User: How does this 94-residue minibinder sit on its target, an RES domain-containing protein from Flavobacterium?

Starting design: SKIEKELRKKSSEELLNIAFSTIALINKTGAGKVPKETMLRAQTSVKVLGDRGAEDKVLEIRARAKQSDDLEVNAILGAVKEALDVIKKAKKLQ

Target: MTSFKKSDLKYENQYVWKRDSGDGPYIGKIDRDRLDRNEGYEVLYFANSNLSSTSTVRDLHKFEDLIRELPSREVMKENIIKYIRDNW

The two are predicted to dock like this:
Amino acid sequence: MTSFKKSDLKYENQYVWKRDSGDGPYIGKIDRDRLDRNEGYEVLYFANSNLSSTSTVRDLHKFEDLIRELPSREVMKENIIKYIRDNW
Amino acid sequence: SKIEKELRKKSSEELLNIAFSTIALINKTGAGKVPKETMLRAQTSVKVLGDRGAEDKVLEIRARAKQSDDLEVNAILGAVKEALDVIKKAKKLQ
Repeated sequence: MTSFKKSDLKYENQYVWKRDSGDGPYIGKIDRDRLDRNEGYEVLYFANSNLSSTSTVRDLHKFEDLIRELPSREVMKENIIKYIRDNW
Repeated sequence: SKIEKELRKKSSEELLNIAFSTIALINKTGAGKVPKETMLRAQTSVKVLGDRGAEDKVLEIRARAKQSDDLEVNAILGAVKEALDVIKKAKKLQ
């Protein structure tokens, strides 16, 4: 898994950061199939799970920008991944 | 770098096969990531192909990578774009 941090995110200051995830990354409450693109820990985990081990912070920012291009009704991770693949 | 010096000694066909093998590994490991060193070798192989003007091989790599649904191939596609830009610039100087 890529090791990007909260502070690497382009939109760090715009995400919601839920404080009640007790164990490191907020992965215990993450939906396997859906992404809450407004939740910082979910976006961070999604990026770290899917980007290459050689990915740069610039690549992370592109990943975030592409997620934000999608309409808010698009929440399914597999569709978001396809969009990012198609538009990278 | 030491990786780049090693790869520049290889034939263009060997470099193509390094890239193909890495794409195949990405597709097989689904849940796990390709090691950093393995990805660096693939990206550098594409770079060297670009430096050699091996456009056909770079385009073959692009086509193969585009068939994958895995976001890890985006790192290879980035190297492909840079290699094609190098080839395009070299053609303009001729």

Model: The binder's Leu71, in helix 5, nestles among target Asn50, Phe63, Ile81, Ile84 and Arg85. Binder Val73 also rests against that arginine, while binder Asn74 hydrogen bonds to it and meets target Trp88. From helix 3, binder Met39, Leu40 and Gln43 gather around target Thr54, and the binder's loop residue Lys33 reaches target Met1, Ser49 and Leu51. All structures and binding outcomes here are computed, not measured.

User: What does A75N do, in helix 5?

Model: Computed binding goes down. Binder Ala75 only grazes target Ser52 and Thr54, and the variant cannot be placed reliably on the target. There may be too little room for a larger, polar side chain.

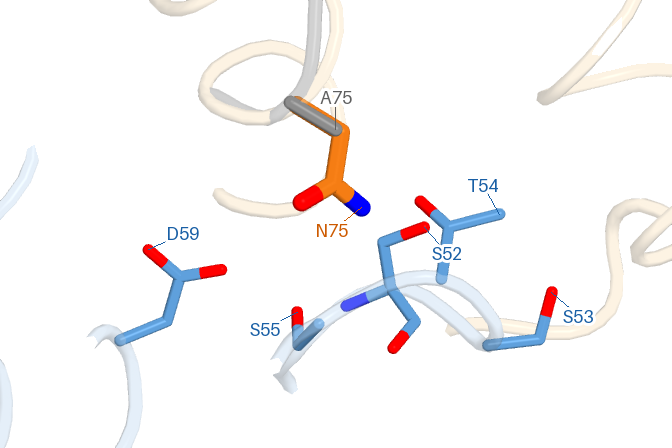
A75N overlaid on the earlier pose near target Ser52 and Thr54, with the old side chain gray, the new one orange and target residues blue. Throughout, dashed lines are the polar contacts of just the one model drawn; the text follows the consensus of the predictions, so the two can differ.

User: And L77Y, on the same helix?

Model: It ranks lower than the start. Binder Leu77 just brushes target Arg85, and with tyrosine the binding arrangement is uncertain. A rigid ring may fit less well than leucine.

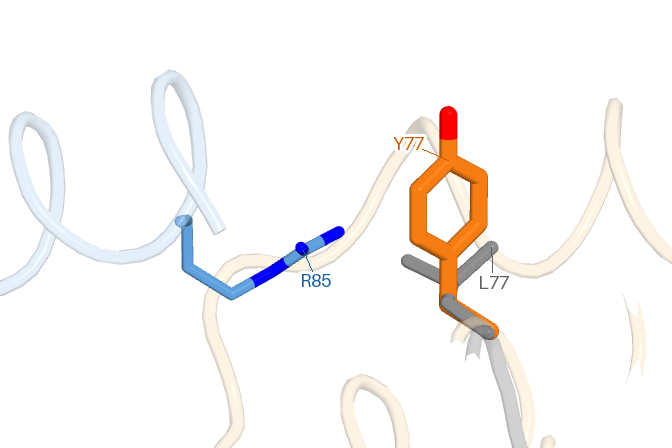
L77Y overlaid on the earlier pose beside target Arg85.

User: What about M39V, in helix 3?

Model: This substitution is expected to hurt. Binder Met39 lies against target Thr54. Valine is shorter and less suited to a helix, either of which could matter, but there is no dependable structure to check.

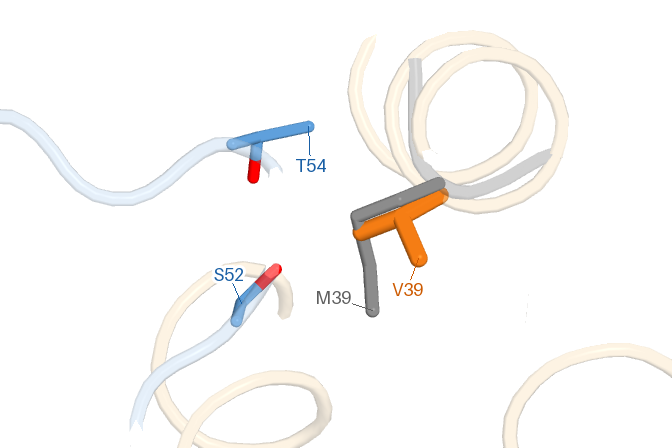
M39V overlaid on the earlier pose near target Ser52 and Thr54.

User: How does K66D fare, in helix 4?

Model: Predicted binding is weaker. Binder Lys66 has only a glancing contact with target Arg85. Aspartate could in principle pair with arginine, but no trustworthy complex emerges, perhaps because aspartate tends to destabilize helices.

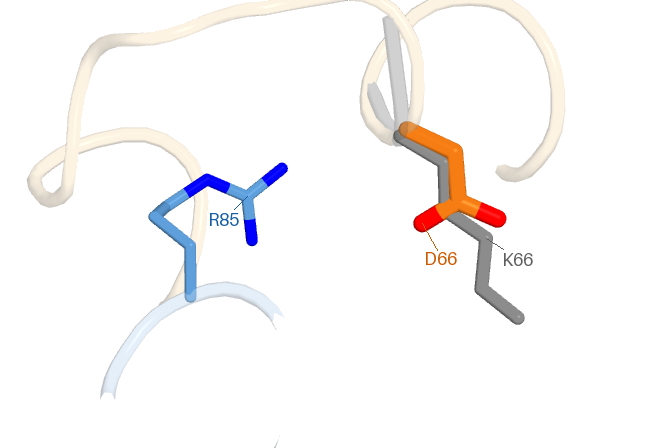
K66D overlaid on the earlier pose beside target Arg85.

User: And D70Y, in the loop before helix 5?

Model: It is predicted to be harmful, so the starting sequence remains the working design. Binder Asp70 hardly meets target Arg85, and the variant's placement is unclear, so the contacts do not explain the loss.

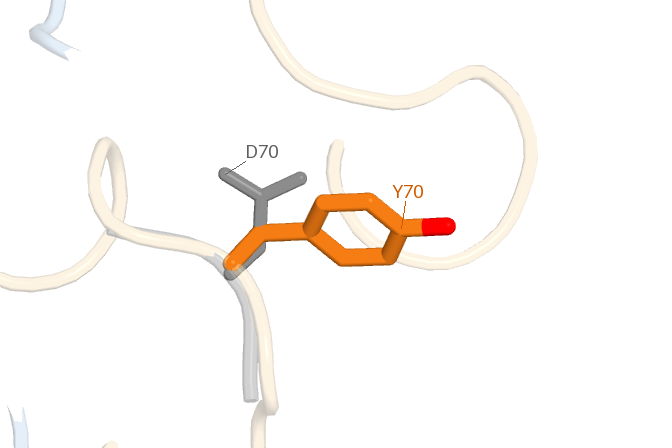
D70Y overlaid on the earlier pose, with no target residue close enough to draw.

User: What happens with V73I, in helix 5?

Model: Computed binding goes up, and this variant becomes the working design. Both side chains lean on target Arg85, and isoleucine's extra carbon may cover the arginine's hydrocarbon stem better. Elsewhere, binder Lys36 trades its backbone hydrogen bond to target Ser53 for simple contact, binder Ala65 loses its backbone bond to target Arg85, and binder Glu72 leaves target Ser52. A design can therefore rank higher while shedding hydrogen bonds.

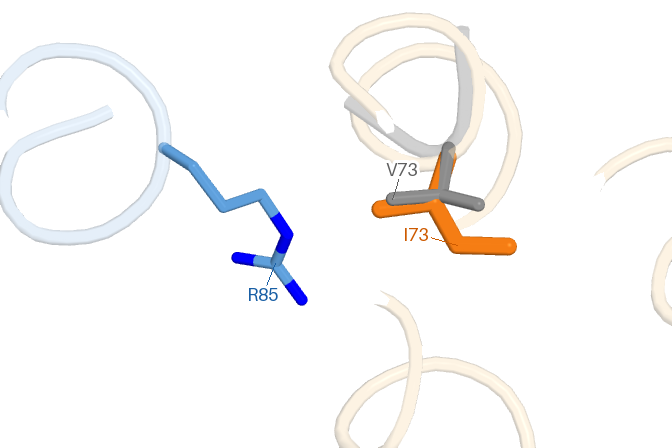
V73I beside target Arg85.

User: What does N74V do next door?

Model: Predicted binding is far stronger, and Val74 joins Ile73 in the working design. Binder Asn74 already touches target Trp88. Valine keeps that contact and adds a hydrogen bond to the tryptophan through its backbone. A nonpolar side chain plausibly suits this aromatic neighbour better than an amide, which is costly to shield from water.

The surroundings adjust too. Binder Asp69 forms a salt bridge with target Arg85, binder Leu77 settles against that arginine, and the backbones of binder Glu72 and target Asn50 hydrogen bond. In exchange, binder Leu71 leaves target Arg85, and binder Val34 loses its backbone bond to target Ser53.

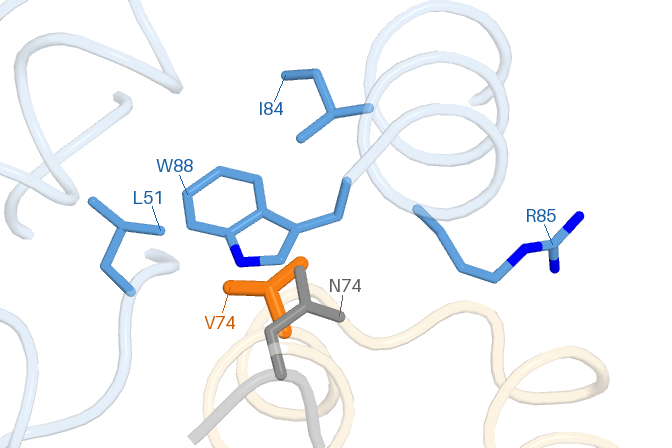
N74V among target Leu51, Ile84, Arg85 and Trp88.

User: How about K36T, in helix 3?

Model: It ranks about level with the working design and is not kept. Binder Lys36 skims target Ser53 and Thr54, whereas threonine hydrogen bonds to Ser53. That bond may merely replace one with water.

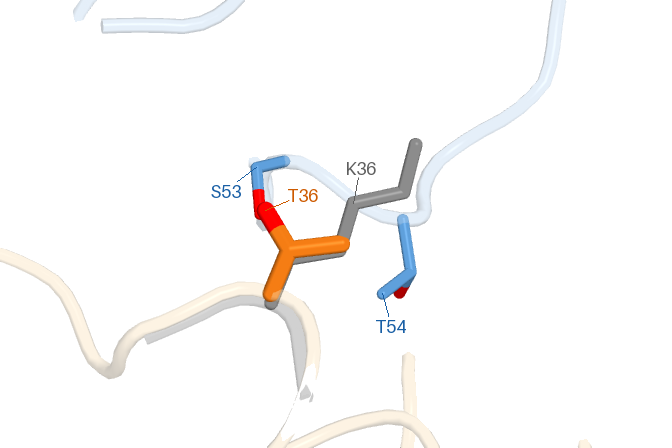
K36T near target Ser53 and Thr54.

User: What does E72D do, in helix 5?

Model: Computed binding goes down sharply. Binder Glu72's backbone bond to target Asn50 gives way to aspartate's contact with target Ser52, and binder Lys33 loses its bonds to the target backbone at Asn48 and Leu51. Binder Gly32 gains a backbone bond to target Met1, and binder Leu71 regains target Arg85, but these apparently do not compensate. Even with the charge unchanged, a shorter side chain seems to shift the interface.

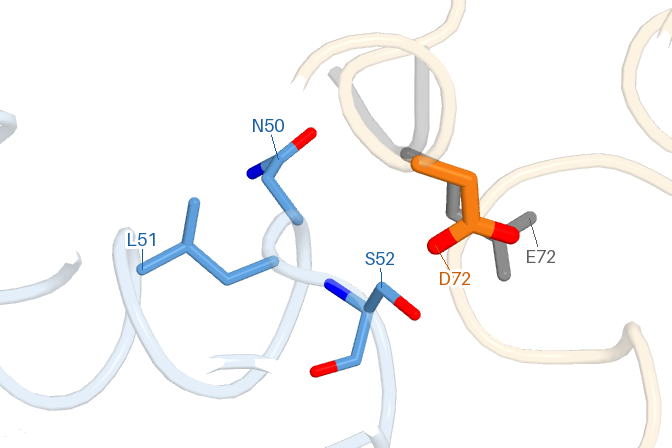
E72D near target Asn50, Leu51 and Ser52.

User: And E72Y at that position?

Model: This variant ranks lower. Tyrosine lies along target Asn50, Leu51 and Ser52 and hydrogen bonds to the backbone of target Met1, while binder Leu71 again meets target Arg85. Yet the backbone bond to target Asn50 and the same bonds from binder Lys33 disappear. The losses shared by both substitutions suggest that this network matters more than added surface contact.

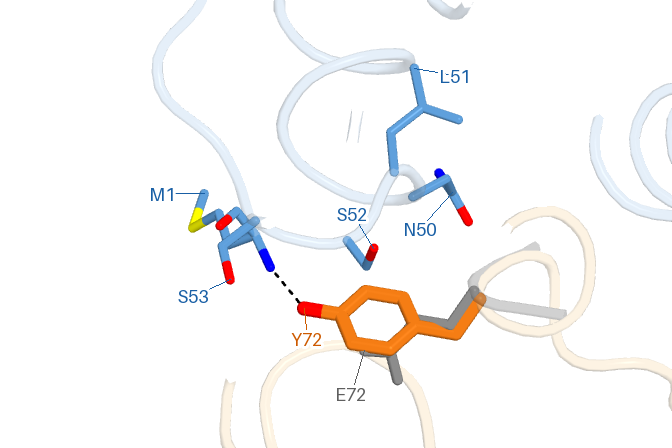
E72Y near target Met1, Asn50, Leu51 and Ser52.

User: What about L77F, farther along helix 5?

Model: It is expected to hurt badly. In the working design, Leu77 rests on target Arg85, but with phenylalanine no reliable arrangement is found. Since tyrosine also ranks lower in the starting background, the ring's bulk or shape is a likelier problem than tyrosine's hydroxyl.

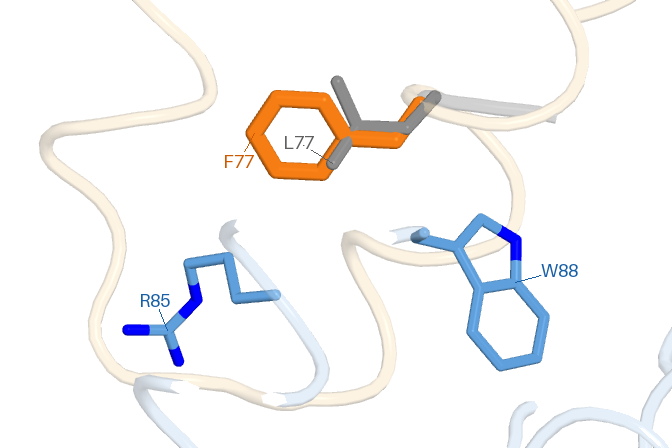
L77F near target Arg85 and Trp88.

User: How does K66M fare, in helix 4?

Model: It is predicted to be harmless but no real help, so lysine stays. Both binder residues hydrogen bond to target Arg85 through the backbone. Methionine adds contact with target Asp86, and binder Lys33 picks up target Asn50. The positive charge seems dispensable here, so the K66D result may reflect aspartate itself.

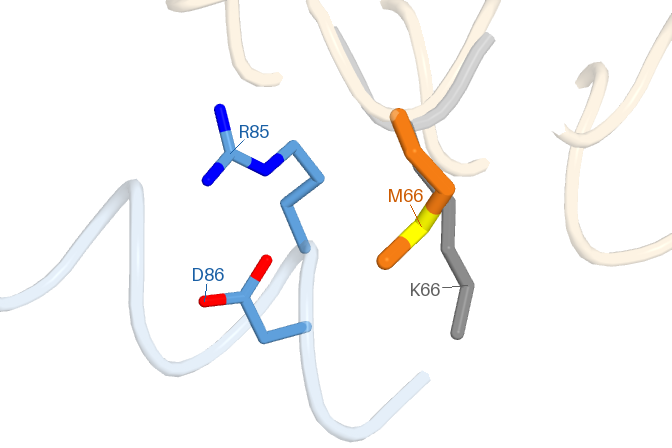
K66M beside target Arg85 and Asp86.

User: And L71M, in helix 5?

Model: Predicted binding is much weaker. Binder Leu71 fits among target Asn50, Phe63, Ile81 and Ile84, while the variant's position is uncertain. Methionine is also hydrophobic, so this patch probably favors leucine's branched shape over a flexible, straight chain.

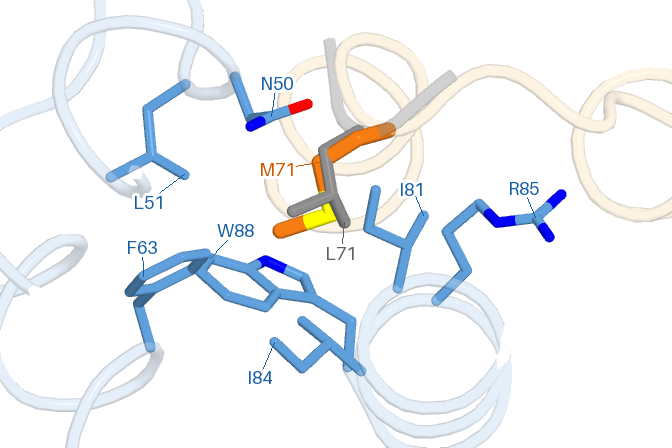
L71M among target Asn50, Phe63, Ile81 and Ile84.

User: What does V74D do?

Model: It ranks far lower. Binder Val74 touches and hydrogen bonds to target Trp88, but aspartate yields no convincing complex. Burying a charge there is probably costly, which fits valine's advantage over asparagine.

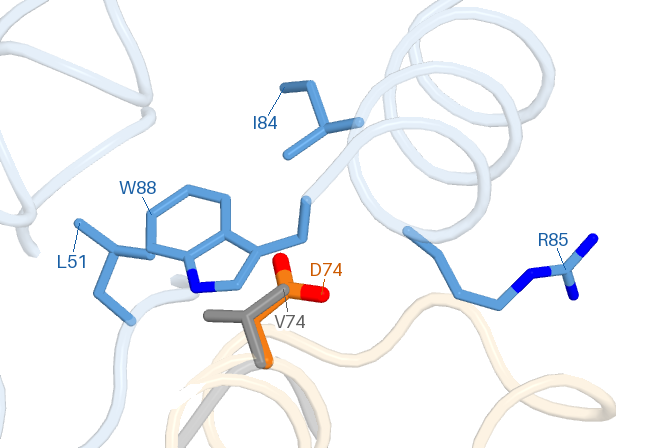
V74D overlaid on the earlier pose near target Leu51, Ile84, Arg85 and Trp88.

User: How about K33Y, in the loop before helix 3?

Model: The substitution is predicted to be very harmful. Binder Lys33 lies against target Met1 and bonds to the target backbone at Asn48 and Leu51. The variant cannot be positioned with any certainty. A stiff ring presumably cannot replace a flexible chain whose amine can serve several backbone oxygens.

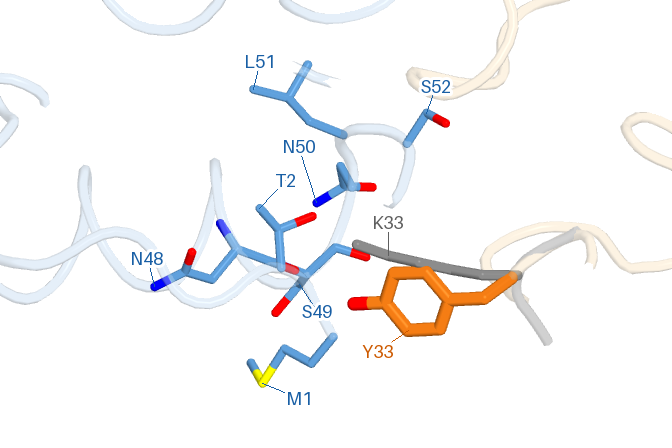
K33Y overlaid on the earlier pose near target Met1, Asn48 and Leu51.

User: And M39Y, in helix 3?

Model: Computed binding goes down steeply. Binder Met39 contacts target Thr54, but tyrosine's contacts are too uncertain to read. With valine also unfavorable in the starting design, the site may need a slender side chain with some reach.

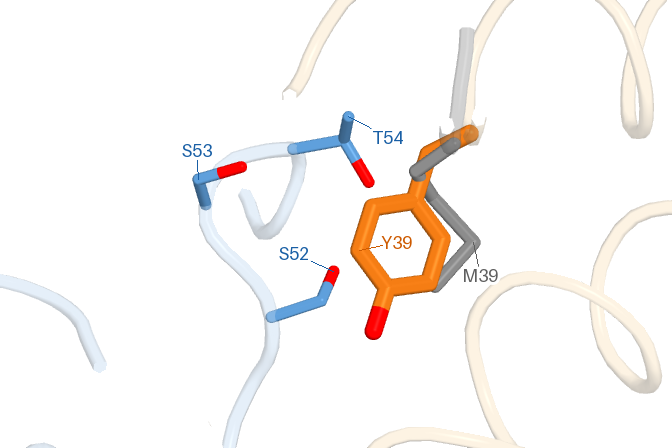
M39Y near target Ser52, Ser53 and Thr54.

User: What happens with Q43K, on the same helix?

Model: Predicted binding is essentially unchanged, and glutamine stays. Binder Gln43 and its lysine replacement both hydrogen bond to target Thr54, suggesting that either long polar side chain can serve.

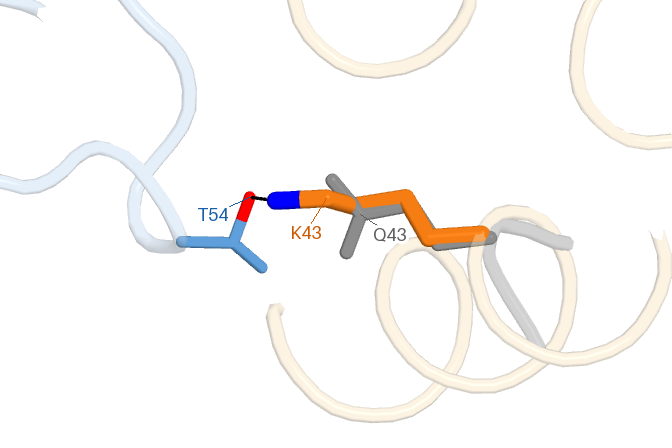
Q43K beside target Thr54.

User: Which design ranks highest overall?

Model: The V73I/N74V design, which has a confidently modelled interface and far stronger predicted binding than the start.

Its sequence is: SKIEKELRKKSSEELLNIAFSTIALINKTGAGKVPKETMLRAQTSVKVLGDRGAEDKVLEIRARAKQSDDLEIVAILGAVKEALDVIKKAKKLQ

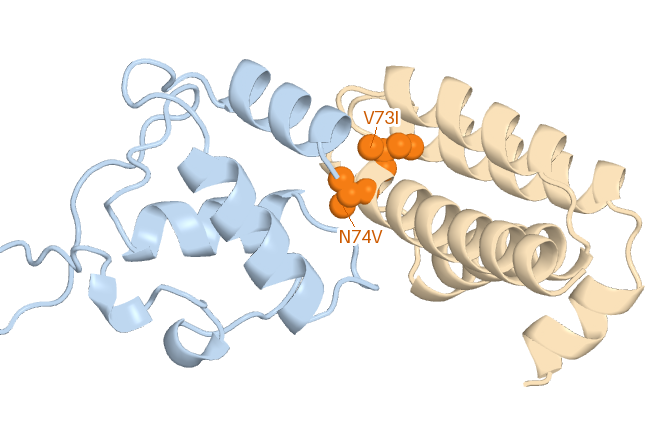
The whole final complex, with the target pale blue, the binder pale orange and the V73I/N74V side chains as orange spheres.

User: So what does this target want from a binder?

Model: The predictions favor branched, nonpolar side chains on binder helix 5: Leu71 against target Phe63, Ile81 and Ile84, Ile73 and Leu77 against target Arg85, and Val74 against target Trp88. That arginine also takes a salt bridge from binder Asp69 and backbone hydrogen bonds from binder Lys66 and Ser68.

Beside this patch, they favor keeping binder Lys33 and Glu72, which bond to the target backbone at Asn48, Asn50 and Leu51. Target Thr54 is best served by the binder's flexible Met39, alongside Leu40 and a hydrogen-bonding glutamine or lysine at 43. Binder position 36 tolerates threonine, and 66 tolerates methionine.

On the binder, the predictions argue against the aromatic rings tried at 33, 39, 70, 72 and 77, aspartate at 66, 72 or 74, and asparagine at 75. Even mild-looking substitutions such as M39V and L71M are expected to hurt, so side-chain shape appears to matter along with chemical class.